The target, a BON domain-containing protein from an unclassified Chamaesiphon (possibly just one domain of it): IPDANHRTDGEIAAAAAHQIAWSTTIPKGTVGITIRNGWVILEGEVEWWYQKNAAEVAVRHLSGVHGVSNSISIKSTDKIPAVGMDIEAAFARNALLDAKQIRIEISGSKAILHGKVPTLTQREEAERVAWAAPGVCSVDNHLAIEWAKTGD

The starting design, a 94-residue minibinder: GDEEESELDRRLARLGGVEIRVWPVRTEDDFLAFLRRPGGRRLSRRERRSAMREFREMRADPNVSAVFVYFFRNEDGTYRFWLMPLRPEDEEEQ

The two are predicted to dock like this:
Amino acid sequence: IPDANHRTDGEIAAAAAHQIAWSTTIPKGTVGITIRNGWVILEGEVEWWYQKNAAEVAVRHLSGVHGVSNSISIKSTDKIPAVGMDIEAAFARNALLDAKQIRIEISGSKAILHGKVPTLTQREEAERVAWAAPGVCSVDNHLAIEWAKTGD
Amino acid sequence: GDEEESELDRRLARLGGVEIRVWPVRTEDDFLAFLRRPGGRRLSRRERRSAMREFREMRADPNVSAVFVYFFRNEDGTYRFWLMPLRPEDEEEQ
Repeated sequence: IPDANHRTDGEIAAAAAHQIAWSTTIPKGTVGITIRNGWVILEGEVEWWYQKNAAEVAVRHLSGVHGVSNSISIKSTDKIPAVGMDIEAAFARNALLDAKQIRIEISGSKAILHGKVPTLTQREEAERVAWAAPGVCSVDNHLAIEWAKTGD
Repeated sequence: GDEEESELDRRLARLGGVEIRVWPVRTEDDFLAFLRRPGGRRLSRRERRSAMREFREMRADPNVSAVFVYFFRNEDGTYRFWLMPLRPEDEEEQ
């Protein structure tokens, strides 16, 4: 008798493909899936971050899925190019981030983050802020985590 | 393009095991683009022609909105694929 929670990669692939295909949020034909040993890798190109996120949510909780790697890119179409000063200003307004420790490189619509932050939470927040900036369609996060000097 | 796909394939191969790739294709141009990817390049010319014919037959049905291309890598390094149409009646359960 098969284990109810055990699924072959083929079964996971079929379920994931159907979840993405029937989503009203994800444009049809924009997301591809690779399955290996219960790991789901999402690929493709969508117009908006919420579509990228919806694809991950659609497959993350399927039976047999051990993890999801979301490699979907955001298409840069008819958008204002990203401006490094706008991203720096967003960092400066963020109470969690020390903007002086983060360097931003812009390549077209890609924001590349360099520098050091003391926590994983700050690294993730920096990425979120960069994604939210006008004109940003991808983020390469090269921030290293170097925790703050202890008082003890 | 092809270099990004190849790098991902190499990383997945280092993880080992059977690999399944699923790509939704809507148009012949999408299908031709899939065939140029590393997985599709492993198909012979005969296999590619047969797959294109099958794709066209599926797309000729107005109830088919997209075709899923399933691509399997077996443990011995050989590949299999098949096409599955996406039909409105497959969405009915709710």

The target site comprised a helical face between D9 and W22, a loop at K28–T30, a strand from V31 to R36, and nearby T8, E43 and G44. All structures and binding effects described here came from computation rather than measurement. The starting design served as the initial working design, and the model could not place it reliably on the target.

## Candidate 1: E5Y

Binder E5, in helix 1, had no contacts that could be assigned. Swapping it for tyrosine was predicted to be neutral, and the swap was not kept. The new aromatic ring found no consistent partner on the target.

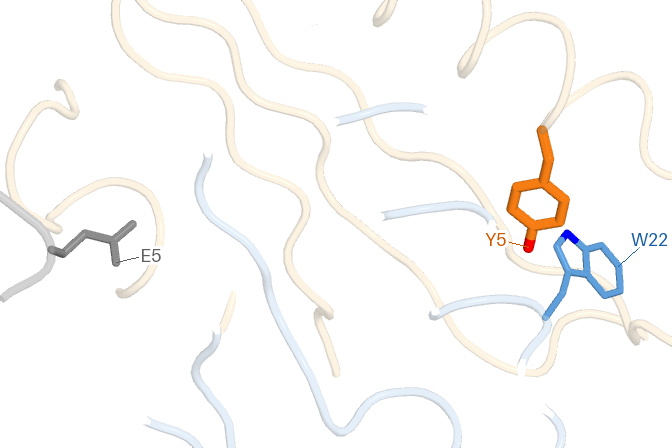
E5Y near target W22, with the old binder overlaid on the new pose (old side chain gray, new one orange, target residues blue). These views use one predicted model apiece and draw its polar contacts as dashes; the discussion ignores those that don't recur across predictions.

## Candidate 2: R11K

Binder R11, also in helix 1 and without known partners, became lysine. Predicted affinity hardly moved, so arginine stayed. K11 retained the positive charge and made no lasting contact with the target.

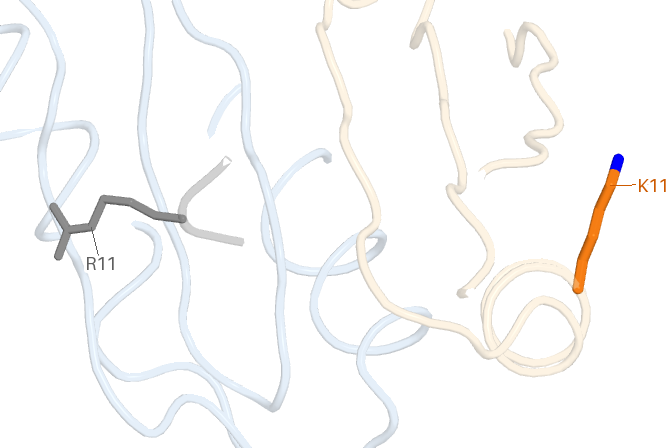
R11K, with the old binder overlaid on the new pose and no target residue close enough to draw.

## Candidate 3: V22A

This swap shortened binder V22 in strand 1, whose contacts were undefined. By the model, the candidate was less likely to bind, and it was dropped. Its placement remained uncertain, but alanine offers less nonpolar surface and favors strands less than valine does.

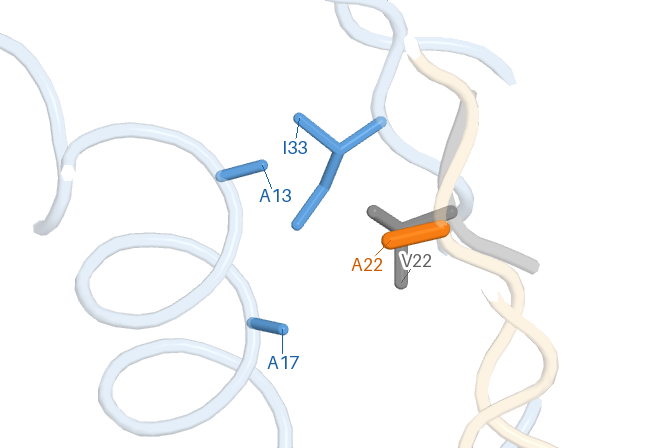
V22A with target A13, A17 and I33.

## Candidate 4: I20L

Binder I20, on the same strand and also without assigned contacts, became its isomer leucine. Predicted binding was weaker, so isoleucine stayed. No reliable pose emerged, though losing a beta-branched side chain, which suits strands, may have mattered.

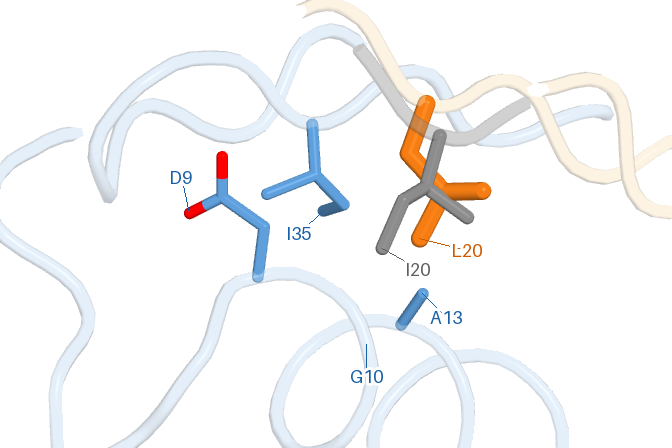
I20L with target D9, G10, A13 and I35.

## Candidate 5: L12M

Methionine replaced binder L12, a helix 1 residue with no established partners. Predicted affinity stayed about level, and the swap was set aside. Exchanging one hydrophobic side chain for another left the docking unresolved.

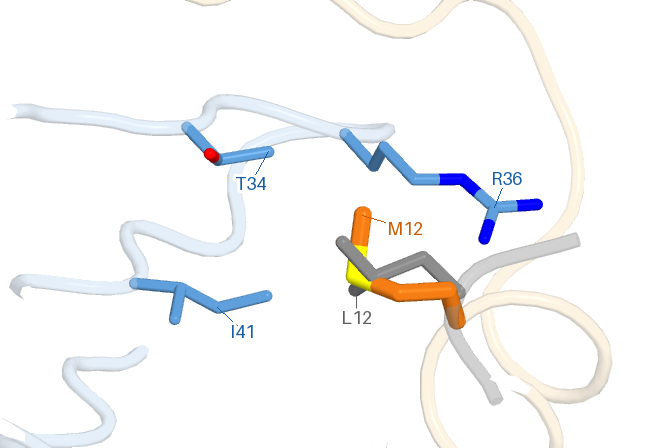
L12M with target T34, R36 and I41.

## Candidate 6: Y70H

Binder Y70 in strand 2, its contacts unknown, became the smaller, more polar histidine. The swap was predicted to be deleterious and was discarded. With the pose still uncertain, no contacts could explain why.

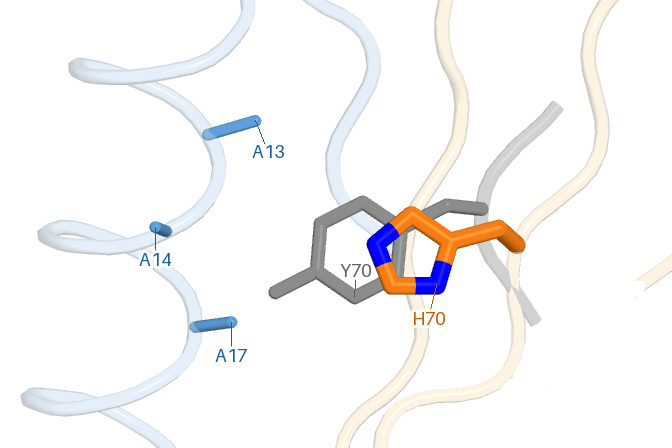
Y70H with target A13, A14 and A17.

## Candidate 7: E5D

Binder E5, still without defined contacts, was shortened to aspartate, keeping its charge. The model found this candidate about as likely to bind as the working design, which stayed in place. Like tyrosine, aspartate made little difference here, and it gave no dependable pose.

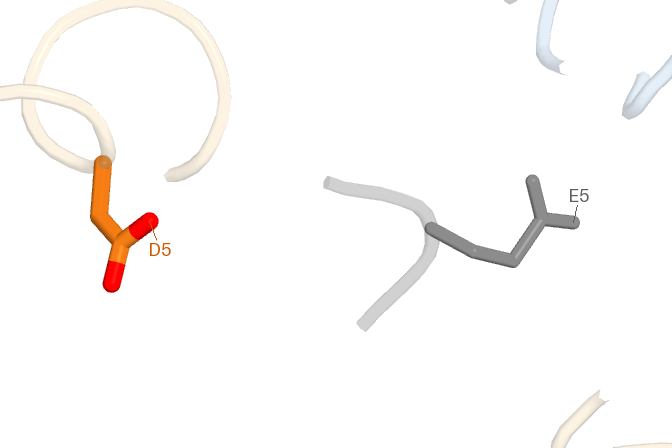
E5D, with the old binder overlaid on the new pose and no target residue within drawing range.

## Candidate 8: W23S

Binder W23 in strand 1, with no assigned partners, gave up its large ring for serine. Predicted affinity fell, and tryptophan was retained. The pose stayed unresolved, so lost packing surface was only a plausible cause.

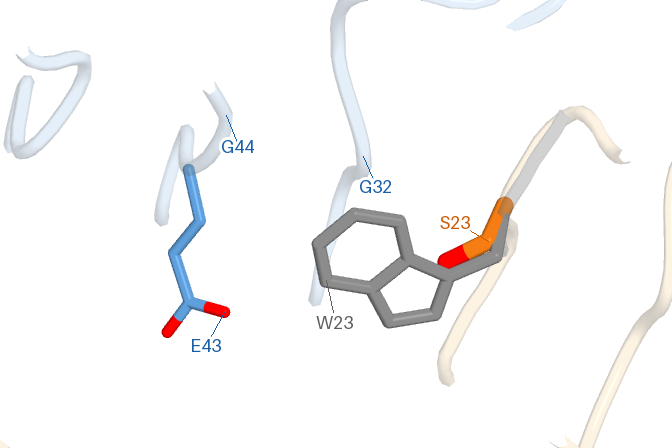
W23S with target G32, E43 and G44.

## Candidate 9: L86I

Binder L86 in strand 3, likewise without defined contacts, became isoleucine. Predicted binding was stronger, and this became the working design. The binder now had a credible pose, in which I86 only brushed target W22. So light a contact hardly explained the gain; beta branching may instead have steadied the binder's sheet.

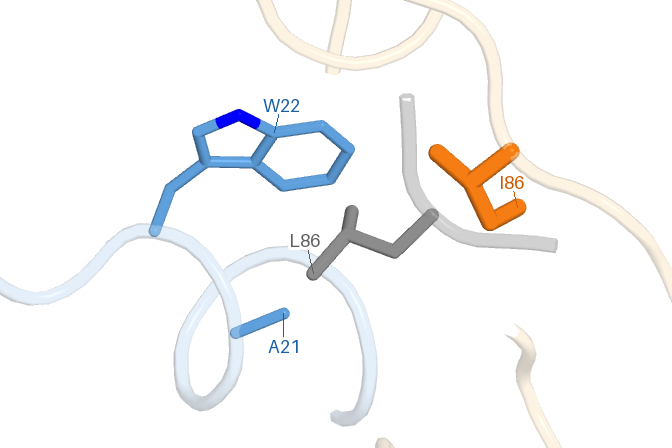
L86I with target A21 and W22.

## Candidate 10: E91L

Binder E91, in a loop near the C-terminus, lay against target W22 and made a backbone hydrogen bond to it. With leucine there, predicted affinity fell sharply, and the swap was rejected. The model could no longer place the binder reliably. Leucine has the same backbone groups, so the polar glutamate may have been helping to position the loop.

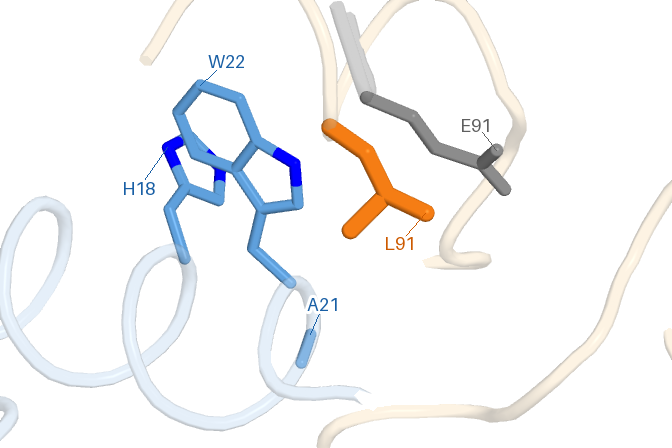
E91L with target H18, A21 and W22.

## Candidate 11: A33R

Binder A33 in helix 2, which had no regular contact with the target, became arginine. The swap was predicted to be beneficial and joined L86I in the working design. R33 grazed target K28 and G29. Elsewhere, binder R21 traded packing against target T34 for a hydrogen bond to it and a salt bridge with target E43. The gain may have reflected this rearrangement as well as arginine's longer reach.

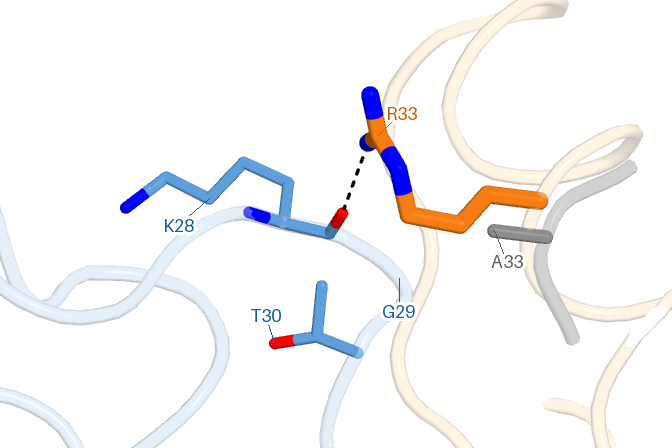
A33R with target K28, G29 and T30, the old binder overlaid on the new pose.

## Candidate 12: P24V

Binder P24 in strand 1 rested on target A17 and I20. Replacing it with valine made predicted binding much weaker, so proline stayed. The pose shifted: V24 met target A21 and formed a backbone hydrogen bond with target G29, while binder R21 regained packing on target T34. However, binder L8 and D9 lost their contacts with target G10 and T8, respectively. Proline's rigid ring probably held an alignment that suited the wider interface.

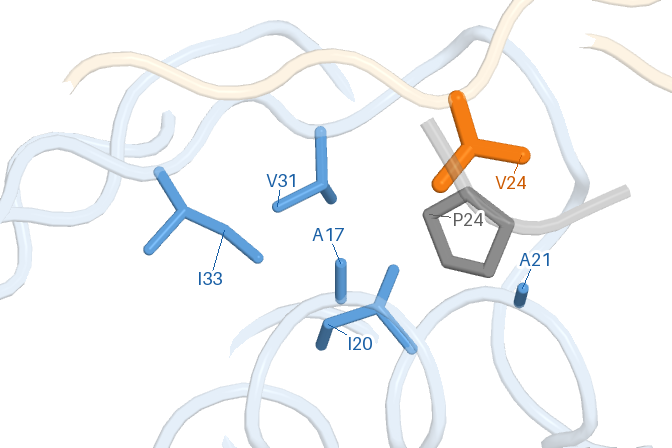
P24V with target A17, I20, A21, V31 and I33.

## Candidate 13: D30S

Binder D30 in helix 2, which sat against target G29, became serine. By the model, the candidate was far less likely to bind, and it was dropped. No reliable pose remained. Aspartate's charge may have complemented nearby target K28, although no salt bridge had been seen.

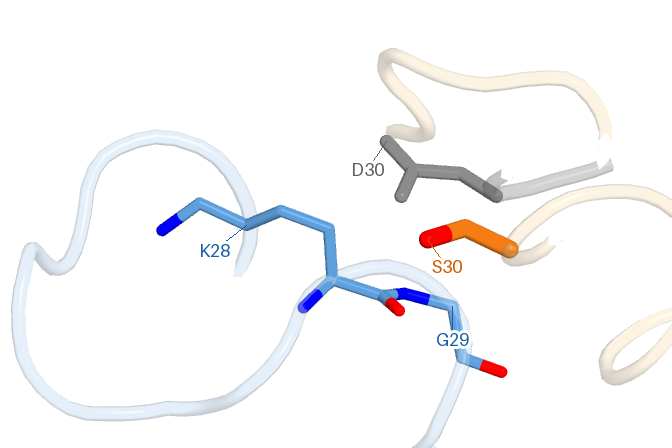
D30S with target K28 and G29, the variant overlaid on the earlier design's pose.

## Candidate 14: E92L

Leucine replaced binder E92, a loop residue with no persistent target contact. The swap was predicted to be strongly deleterious and was not kept. The binder lost its defined placement, which direct contacts could not explain.

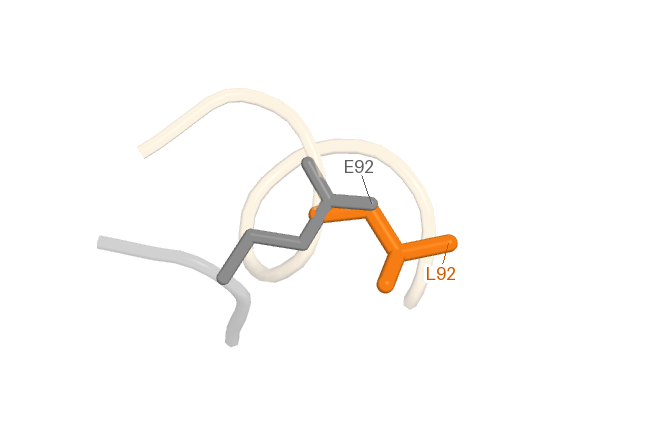
E92L overlaid on the earlier design's pose, with no target residue near enough to draw.

## Candidate 15: E91L

This swap was repeated on the working design that now included A33R, where binder E91 still leaned on target W22. Predicted affinity again fell steeply, and glutamate stayed. The pose became uncertain as before, suggesting that this acidic tail tolerated leucine poorly even beside an aromatic partner.

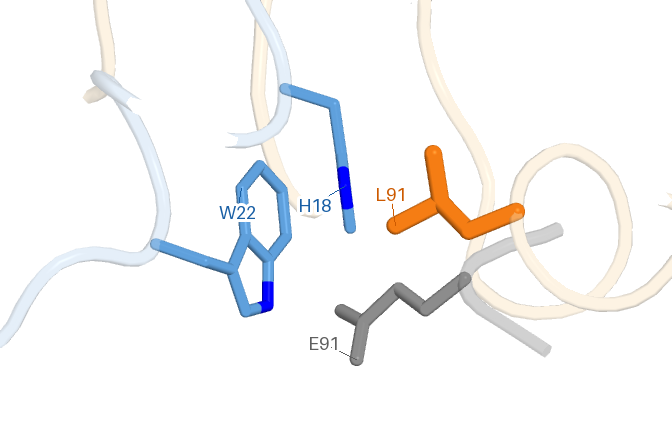
E91L with target H18 and W22.

## Candidate 16: I86Q

Binder I86, lightly touching target H18 and W22, became glutamine. Predicted binding was far weaker, so isoleucine remained. The model lost its confidence in the pose. With isoleucine ahead of both leucine and glutamine, this strand position seemed to favor a hydrophobic, beta-branched residue.

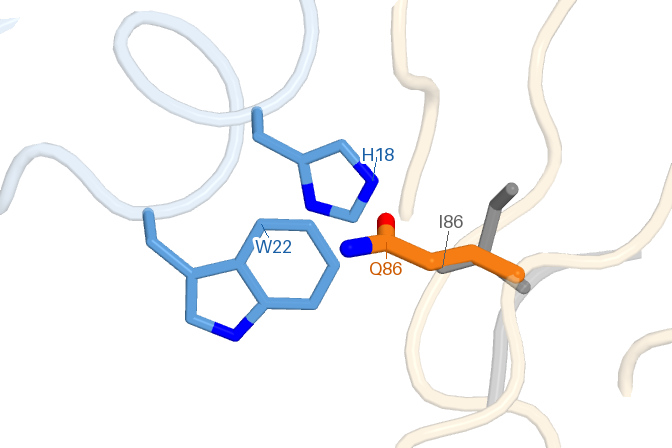
I86Q with target H18 and W22, the variant overlaid on the earlier design's pose.

## Candidate 17: R21T

Binder R21 in strand 1, hydrogen-bonded to target T34 and salt-bridged to target E43, became threonine. Predicted affinity rose sharply, and the swap entered the working design. T21 gave up the salt bridge but both hydrogen-bonded to T34 and nestled against it. Binder P24 gained contact with target I33, and binder F34 made a backbone hydrogen bond with target G29. Binder R26 left the like-charged target K28 and met target W22. A short, strand-favoring residue probably let the surfaces fit more closely.

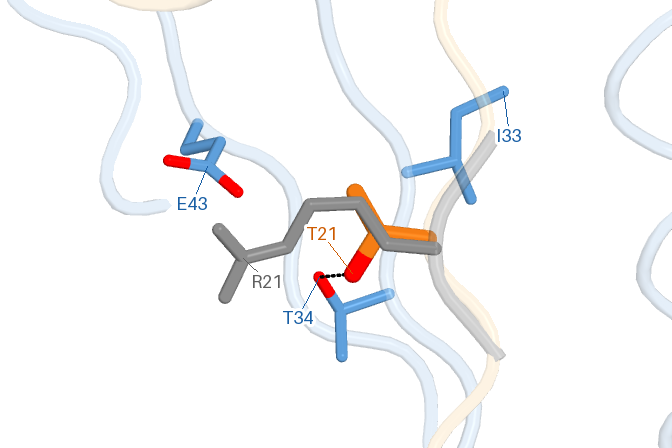
R21T with target I33, T34 and E43.

## Candidate 18: F68P

Binder F68 in strand 2 spread across target A17, H18, A21 and W22. Swapping it for proline was predicted to be roughly neutral, and phenylalanine stayed. P68 touched only A17, while binder V22 lost target A17 and binder P24 lost target A17 and A21. New contacts may have compensated: binder R37, S65 and Y70 met target T30, W22 and A13, respectively.

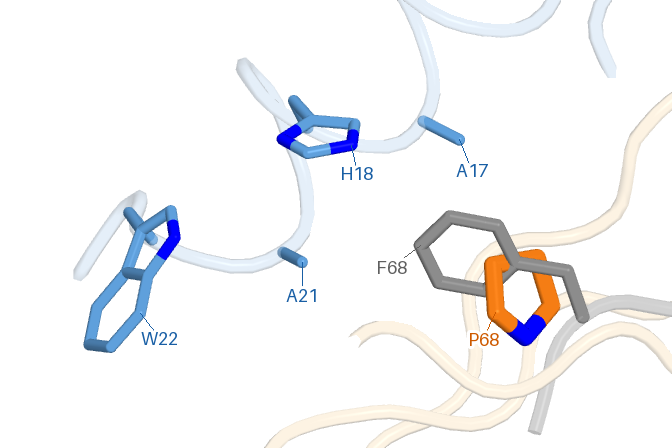
F68P with target A17, H18, A21 and W22.

## The final design

Candidate 17, carrying L86I, A33R and R21T, was the best overall. By the model, it was far more likely to bind than the starting design, and its interface was predicted with confidence.

Its sequence: GDEEESELDRRLARLGGVEITVWPVRTEDDFLRFLRRPGGRRLSRRERRSAMREFREMRADPNVSAVFVYFFRNEDGTYRFWLMPIRPEDEEEQ

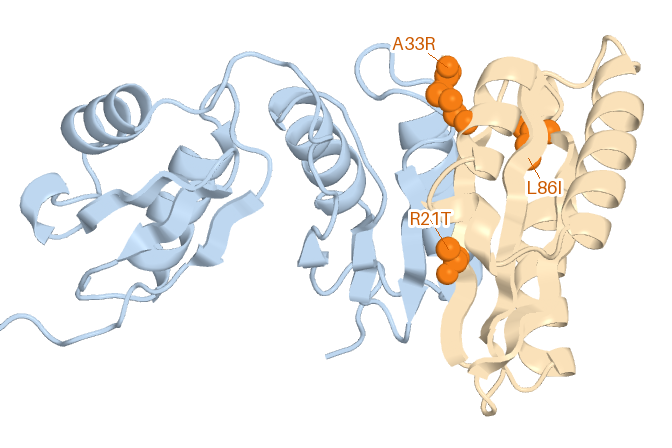
The final complex, with the target pale blue, the binder pale orange and side chains that differ from the start as orange spheres.

## What this target wants from a binder

The predictions favored a binder strand paired with the target's strand, with binder I20 and V22 making backbone hydrogen bonds to target I35 and I33. Beta-branched residues suited binder positions 20–22: hydrophobic I20 and V22 faced target A13 and A17, and small, polar T21 met target T34. Next came bulky W23, covering target T30–G32, E43 and G44, and rigid P24 against the target helix.

Around this core, binder E19 and R42 formed salt bridges with target R36 and E43. Binder helix 1 met the target between T8 and H18, while binder D30, R33 and F34 engaged the target's K28–T30 loop, with aspartate preferred at 30 and arginine at 33. Binder R26, A66, F68 and E91 surrounded target W22, although the ring at 68 proved replaceable.

The predictions also favored keeping the binder's hydrophobic I86, aromatic Y70 and acidic E91 and E92, even where direct contact was slight or absent. They argued against shrinking binder V22 or W23, replacing P24 with valine, putting leucine in the acidic tail, or keeping a long arginine at binder position 21 merely for its salt bridge.